Engineer: The starting design is an antibody Fv against a barstar (barnase inhibitor) domain-containing protein from Azonexus hydrophilus.

Target: MADITVDVKKCQKTTDLLHHLGEALNFPDWYGANFDALFDCLCEASEPSCILLSGLANFATRQPQDFAILLEVLHAACAARAEAEAPLTILIDTPAANVAPWPDA

Starting design: VH: EVQLQQSGAELVRPGSSVKISCKGSGYFFELRYINWVKQRPGQGLEWIGQIAVKDDETNYNGKFKGKATLTADKSSSTAYMQLSSLTSEDSAVYFCASSSIVFNWVFQFWGQGTSVTVSS VL: DIVLTQSPASLTVSLGQRATISCRASESVYDDGKNYLHWYQQKPGQPPKLLIYRGKYRHSGIPARFSGSGSRTDFTLTINPVEADDVATYYCQQGRSTPTTFGGGTKLEIK

This is the structural model for those sequences.
């Protein structure tokens, strides 16, 4: 179902996760591996995509506040592109009940 | 989903004080800024101030310094605004509105509003 | 303080038509690649509801018939097509400078 799967199980620090996302999703050179840049790059993508982020459990455990921020950014980017020519769907495989509901898509 | 529930309408006398609550539900309350906005009848919107729930840092519109005092209680997920030395100019609907640390000044969720009527 | 001037103050359109609401800032709201201008809808007796943030991004649940455009000092909210549920007052807000400020509002009516 996912067009792209990004395995993040080895990303324990926030900076590791943000760099890995930029590499896996082929973000432009100006991407500075921060949450604002992540939002901008996700919103500027020109083609539809369905992305699975797998293995988030370690990150969610080690970085619970940054995991919550990540989910907010991902949700905001998907919402900003909803009903657009290039919609974005992001799936995660980690329960977020104490932090956020699971994305529907 | 984040929801903000405000305390009920207040009918108060001039010179008194009132304290309005804004109770949040949902997961990210500690990562929120809680903003307060005034709307007089038939008028536009005026920002009063903001409190960062995580560390209780406040930022006030200079027009409301000395009028409004913002506090928050993380354990009860509730923000408060106290208005002091009330006059008829303070009669308005007061909204709380939340923004996230990432999207500051973007008021994503709003309380239902609390009407304050100052009657002489 | 940055003053936001909305025009028109009141707008009457037919169902299915396009509504265009302007917001002009007294100073640029652009910083670091972003325009810090946001749009809200408010119906009588209700709180404002976020529509568009940072000039162009739709908030969660906002249908595509709402769009935002513009940059720096001149911004536009477009509603196309207008539906009956869109009768409301619309406000712009800048988040570039403290204190954050709102425009005076534009009341949309349907003939």
């Amino acid at each position: 179902m996912a067009d792209i799967t990004v395995d993040v199980k080895k990303c324990q620090k926030t900076t590791d996760l943000l760099h890995h996302l930029g590499e896996a999703l082929n973000f432009p050179d100006w991407y500075g591996a921060n949450f604002d840049a992540l939002f901008d790059c996700l919103c500027e993508a020109s083609e539809p995509s369905c992305i699975l982020l797998s293995g988030l459990a370690n990150f969610a455990t080690r970085q619970p506040q940054d995991f919550a921020i990540l989910l907010e950014v991902l949700h905001a980017a998907c919402a900003a592109r909803a009903e657009a020519e290039a919609p974005l769907t992001i799936l995660i495989d980690t329960p977020a009940a104490n932090v956020a509901p699971w994305p529907d898509a | 989903e984040v929801q903000l529930q405000q305390s009920g309408a207040e009918l108060v006398r001039p010179g008194s004080s009132v304290k309005i609550s804004c109770k949040g539900s949902g997961y990210f309350f500690e990562l929120r800024y809680i903003n307060w906005v005034k709307q007089r009848p038939g008028q536009g919107l005026e920002w009063i101030g903001q409190i960062a729930v995580k560390d209780d840092e406040t930022n006030y519109n200079g027009k409301f310094k000395g009028k409004a005092t913002l506090t928050a209680d993380k354990s009860s997920s509730t923000a408060y605004m106290q208005l002091s030395s009330l006059t008829s100019e303070d009669s308005a609907v007061y909204f709380c509105a939340s923004s996230s640390i990432v999207f500051n000044w973007v008021f994503q969720f709003w309380g239902q509003g609390t009407s304050v009527t100052v009657s002489s | 303080d940055i003053v936001l001037t909305q025009s028109p103050a009141s707008l009457t359109v037919s169902l299915g038509q396009r509504a265009t609401i302007s917001c002009r800032a007294s100073e640029s709201v652009y910083d670091d690649g972003k325009n810090y201008l946001h749009w809200y809808q408010q119906k009588p007796g209700q709180p404002p509801k976020l529509l568009i943030y940072r000039g162009k991004y739709r908030h969660s649940g906002i249908p595509a018939r709402f769009s935002g455009s513009g940059s720096r000092t001149d911004f536009t909210l477009t509603i196309n097509p207008v539906e009956a549920d869109d009768v409301a007052t619309y406000y712009c807000q800048q988040g570039r400078s403290t204190p954050t400020t709102f425009g005076g509002g534009t009341k949309l009516e349907i003939k």

How does it sit?

Analyst: Every structure and binding effect described here is a computed prediction, with nothing measured. Numbering is sequential along each chain; H: and L: mark the antibody's heavy and light chains, and target residues have no prefix.

The antibody lies mainly against target helices. H:Phe103 packs against Phe39 and Ala76, H:Val102 against Val73, L:Tyr53 against Phe39, and L:Tyr57 across Phe39, Cys43 and Ala80. H:Phe28 meets Ala68, H:Leu31 meets Gln65, and H:Tyr27 reaches Val99. Among the polar contacts, H:Ser100 hydrogen-bonds to Glu72 and H:Lys54 to Gln65, while L:Lys34 forms a salt bridge with Asp40.

Engineer: Each round starts from the best design so far, the template. What does L:K34R do?

Analyst: It is predicted to boost binding, and enters the template. Arginine keeps the Asp40 salt bridge and also rests against Asp36. Its broad, positively charged guanidinium group may suit this acidic patch better than lysine's compact tip.

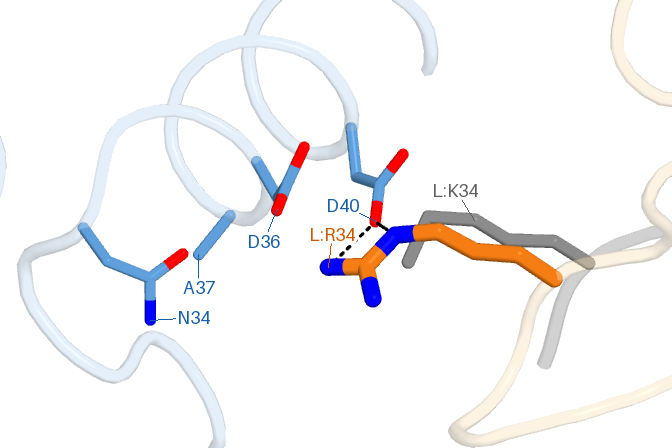
L:K34R near Asp36 and Asp40, with the old side chain gray, the new one orange and target residues blue. Throughout, dashed lines are the polar contacts of just the one model drawn; a bond that most other predictions lack is treated as absent in the text.

Engineer: What about H:F28I + H:A52S + L:R34K + L:G55A?

Analyst: A large predicted loss, so the template stays. The mutations replace the ring on Ala68 and undo the arginine, while H:Ala52 and L:Gly55 have no stable contact to lose. The variant cannot be placed reliably, and no single mutation can be blamed.

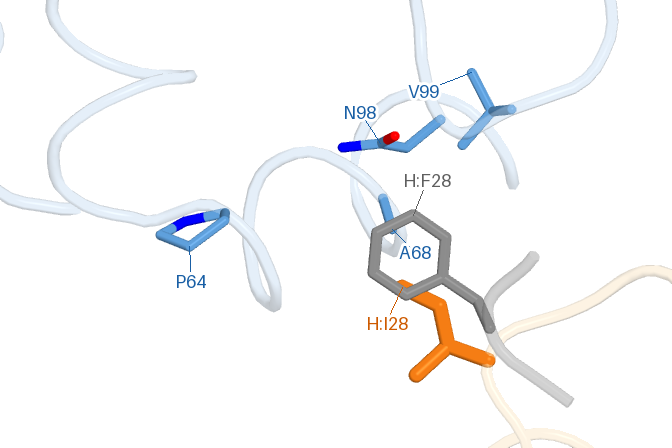
H:F28I beside Pro64, Ala68 and Val99.

Engineer: And H:F28L + H:F29W + H:F103V + L:R58I?

Analyst: That is computed to be strongly unfavorable, with no dependable binding arrangement. In the template, H:Phe28 meets Ala68, H:Phe29 grazes Trp102, H:Phe103 covers Phe39, Glu72 and Ala76, and L:Arg58 hydrogen-bonds to the Ala82 backbone. Valine has less reach and isoleucine's side chain cannot hydrogen-bond, so several costs may combine.

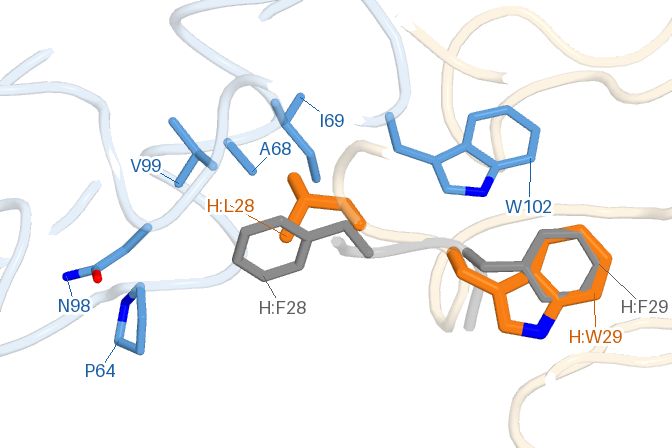
H:F28L + H:F29W near Ala68, Ile69 and Trp102.

Engineer: How does H:F28L + L:Y30S + L:G55A + L:H59D fare?

Analyst: It is predicted to diminish binding sharply. Leucine still meets Ala68, and the mutated light-chain positions make no lasting contact before or after, yet the antibody shifts. L:Arg34 gains packing against Asp40 and L:Arg54 a salt bridge to it, while Glu72 loses H:Phe103's packing and a hydrogen bond from H:Gln108. Extra grip on Asp40 apparently does not compensate.

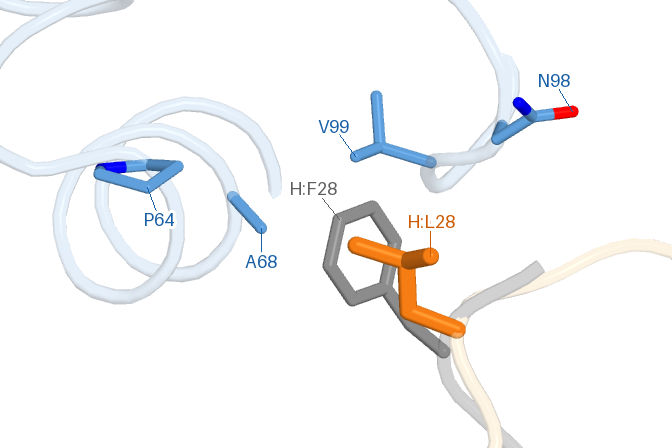
H:F28L with Pro64, Ala68 and Val99.

Engineer: What happens with H:Y27M + H:R32Q + H:I101R + L:T98I?

Analyst: A predicted gain, and all four join the template. H:Tyr27's contact, by now just a brush with Pro101, disappears, as do H:Arg32's salt bridge to Glu72 and packing against Trp102. H:Arg101 grazes Ile69 where isoleucine has no steady partner, and L:Ile98, like the threonine, stays out of contact. Nearby, H:Val102 gains packing against Asp36. That may help, but the contacts do not clearly explain the gain or single out a mutation.

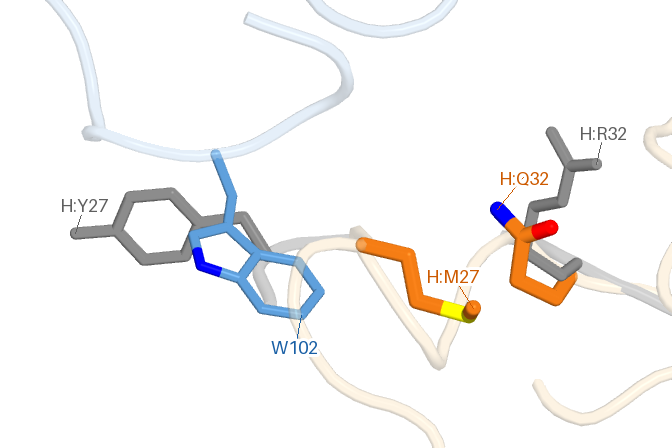
H:Y27M + H:R32Q near Trp102.

Engineer: On that template, what about H:F28W + H:K54Y + H:F103Q + L:R34P?

Analyst: The predicted loss is large, and the variant's placement is uncertain. The mutations alter the ring on Gln65 and Ala68, replace Gln65's hydrogen-bond partner, put a polar side chain where a ring meets Phe39, and remove the charge paired with Asp40. Their shares cannot be separated here.

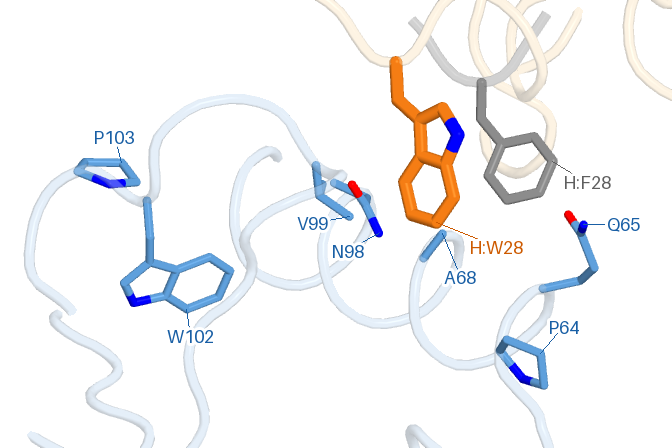
H:F28W near Gln65, Ala68 and Trp102.

Engineer: And H:S100R alone?

Analyst: It is computed to be highly unfavorable. Serine hydrogen-bonds to Glu72, whereas the arginine variant finds no convincing fit. Although its charge complements glutamate, arginine is probably too bulky for this spot.

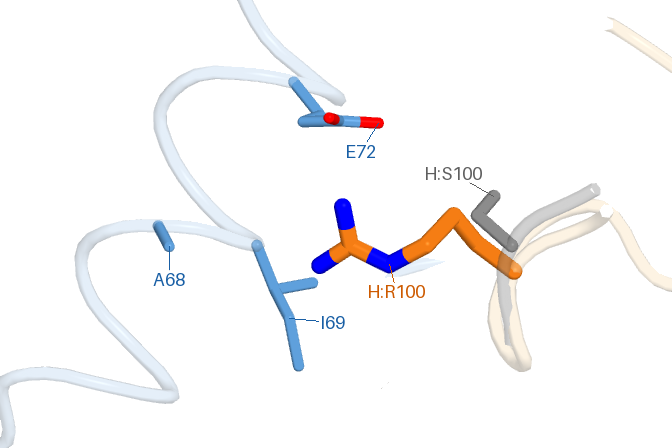
H:S100R with Ala68, Ile69 and Glu72.

Engineer: What comes of H:G26S + H:F29Y + H:K54F + H:R101K?

Analyst: The set is predicted to diminish binding greatly. H:Phe54 loses the Gln65 hydrogen bond, H:Lys101 brushes Ile69 just as arginine does, and the other two positions stay out of steady contact. These modest changes do not account for so large a drop.

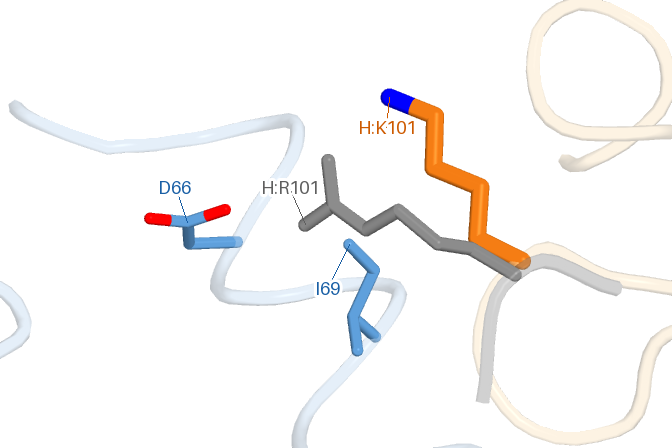
H:R101K near Asp66 and Ile69.

Engineer: How about H:G26R + H:M27I + H:S100G + L:R54F?

Analyst: A steep predicted loss, without a trustworthy model of the complex. Glycine lacks the hydroxyl for Glu72, and phenylalanine removes a positive charge that skims Asp36, Phe39 and Asp40. Either could matter, though the mutations at H:Gly26 and H:Met27, which have no stable contacts, cannot be excluded.

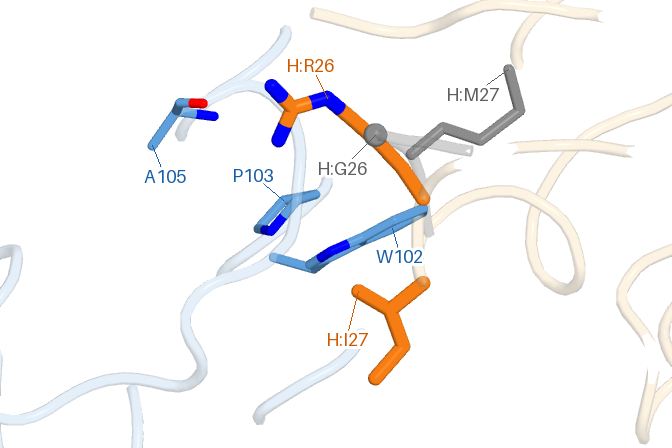
H:G26R + H:M27I near Trp102, Pro103 and Ala105.

Engineer: What does H:F28W do by itself?

Analyst: Predicted binding is essentially unchanged, and the template keeps phenylalanine. Tryptophan retains the packing against Gln65 and Ala68 and extends to Pro64. The site seems to accept a larger ring without rewarding it, so this mutation alone does not explain the loss in the earlier round containing it.

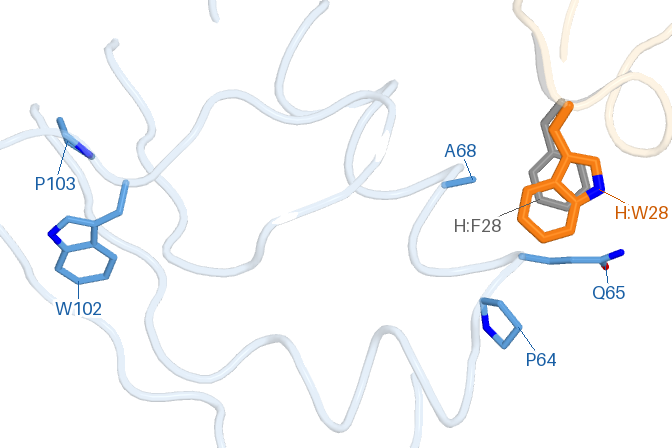
H:F28W with Pro64, Gln65 and Ala68.

Engineer: And H:K54Y by itself?

Analyst: It is computed to be unfavorable. Tyrosine gives up the Gln65 hydrogen bond and finds no steady partner. Elsewhere, L:Lys56 gains a salt bridge to Glu44 and L:Ala64 a backbone hydrogen bond to Glu83, but these evidently do not offset the cost.

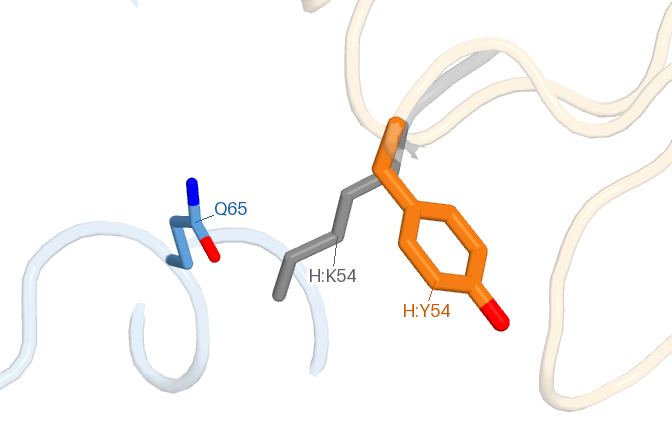
H:K54Y near Gln65.

Engineer: What about H:S100Y?

Analyst: That is predicted to diminish binding severely. The serine bonded to Glu72 is gone, and no reliable arrangement emerges. Tyrosine also carries a hydroxyl, but at the end of a large ring. Together with arginine's result, this suggests that size matters here.

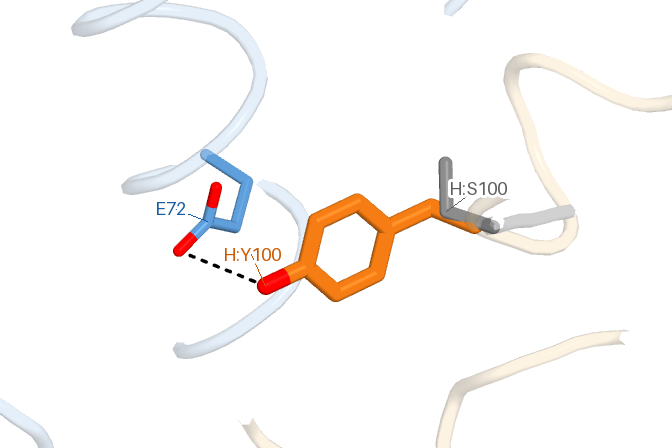
H:S100Y near Glu72.

Engineer: How does H:F103L do?

Analyst: It brings a large predicted loss and leaves the antibody's placement unresolved. Phenylalanine spans Phe39, Glu72 and Ala76. Leucine is also hydrophobic, so the flat aromatic face and its reach are probably what this surface needs. That fits the earlier rounds containing valine or glutamine here.

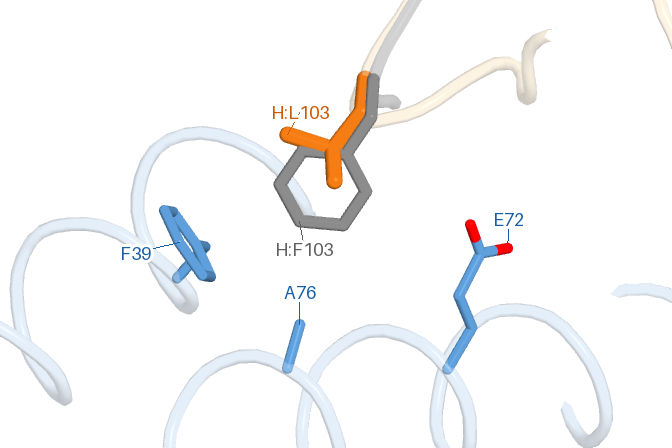
H:F103L with Phe39, Glu72 and Ala76.

Engineer: And H:K54L + H:R101I + L:R34Q + L:Y57F?

Analyst: The combination is computed to be very unfavorable, and its new contacts cannot be read with confidence. It removes the hydrogen-bond donor for Gln65, the arginine grazing Ile69, the charge facing Asp40, and the hydroxyl from the ring over Phe39, Cys43 and Ala80. Shedding three positive charges against an acidic target may contribute.

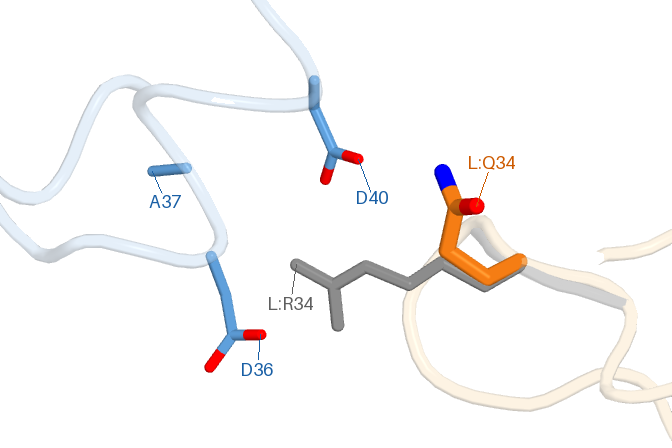
L:R34Q near Asp36, Ala37 and Asp40.

Engineer: What does H:K54S give?

Analyst: No appreciable change in predicted binding, so lysine stays. Serine loses the Gln65 hydrogen bond, and H:Phe28 slips off Ala68. That bond therefore looks dispensable, and tyrosine's penalty at this position may instead reflect its bulky ring.

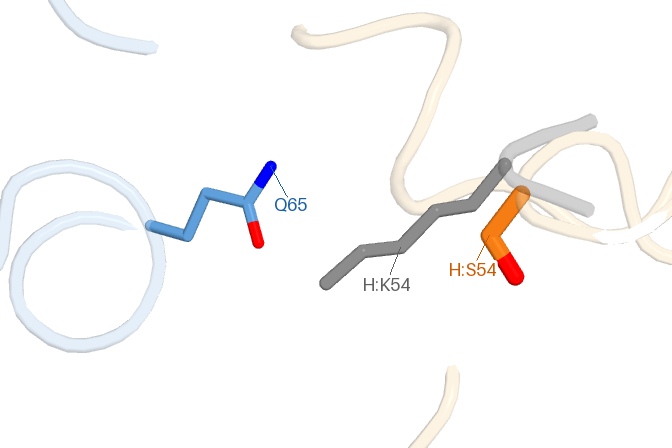
H:K54S beside Gln65.

Engineer: And L:Y53S?

Analyst: A large predicted loss. This framework tyrosine lies against Phe39, while serine makes no stable contact. L:Lys56 gains a salt bridge and L:Tyr57 a hydrogen bond, both to Glu44, but these polar additions seem a poor substitute for covering Phe39.

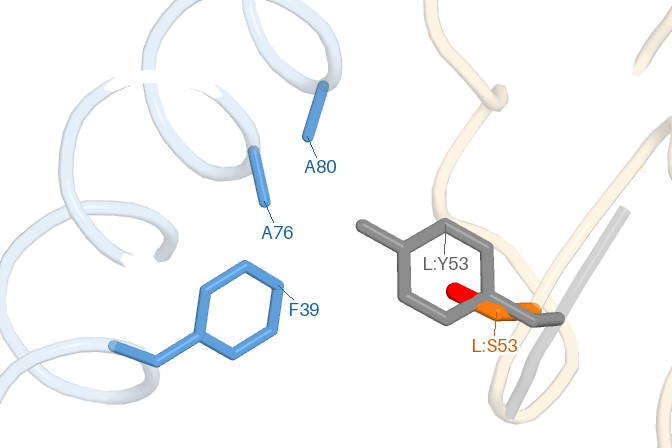
L:Y53S with Phe39, Ala76 and Ala80.

Engineer: Which design comes out best overall?

Analyst: The template carrying L:K34R + H:Y27M + H:R32Q + H:I101R + L:T98I. It shows a large predicted gain over the start, with moderate confidence in the modelled interface.

Final design: VH: EVQLQQSGAELVRPGSSVKISCKGSGMFFELQYINWVKQRPGQGLEWIGQIAVKDDETNYNGKFKGKATLTADKSSSTAYMQLSSLTSEDSAVYFCASSSRVFNWVFQFWGQGTSVTVSS VL: DIVLTQSPASLTVSLGQRATISCRASESVYDDGRNYLHWYQQKPGQPPKLLIYRGKYRHSGIPARFSGSGSRTDFTLTINPVEADDVATYYCQQGRSIPTTFGGGTKLEIK

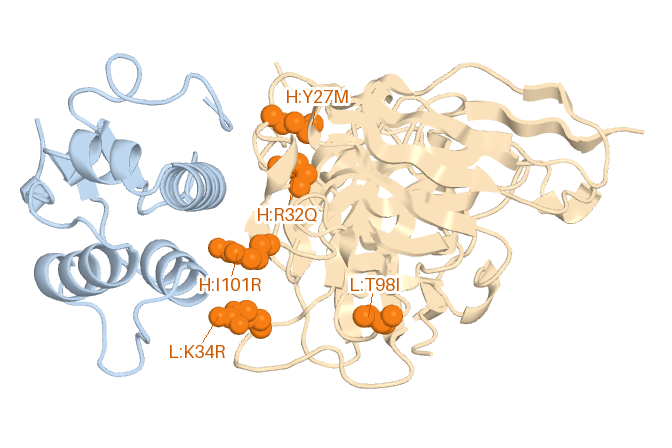
The whole final complex, with the target pale blue, the binder pale orange and side chains that differ from the start as orange spheres.

Engineer: What does this target want from a binder?

Analyst: The predictions favor aromatic cover around Phe39 from H:Phe103 and L:Tyr53. L:Tyr57 also lies there, though it is never tested alone. They favor small, polar H:Ser100 facing Glu72, which H:Gln108 also bonds, and arginine over lysine at L:34, opposite Asp40. H:Val102 and H:Leu31 supply further packing. H:28 accepts phenylalanine or tryptophan, and H:54 lysine or serine.

They argue against bulky residues at H:100, an aromatic ring at H:54, and smaller, nonaromatic side chains at H:103 or L:53, even when new polar contacts appear elsewhere.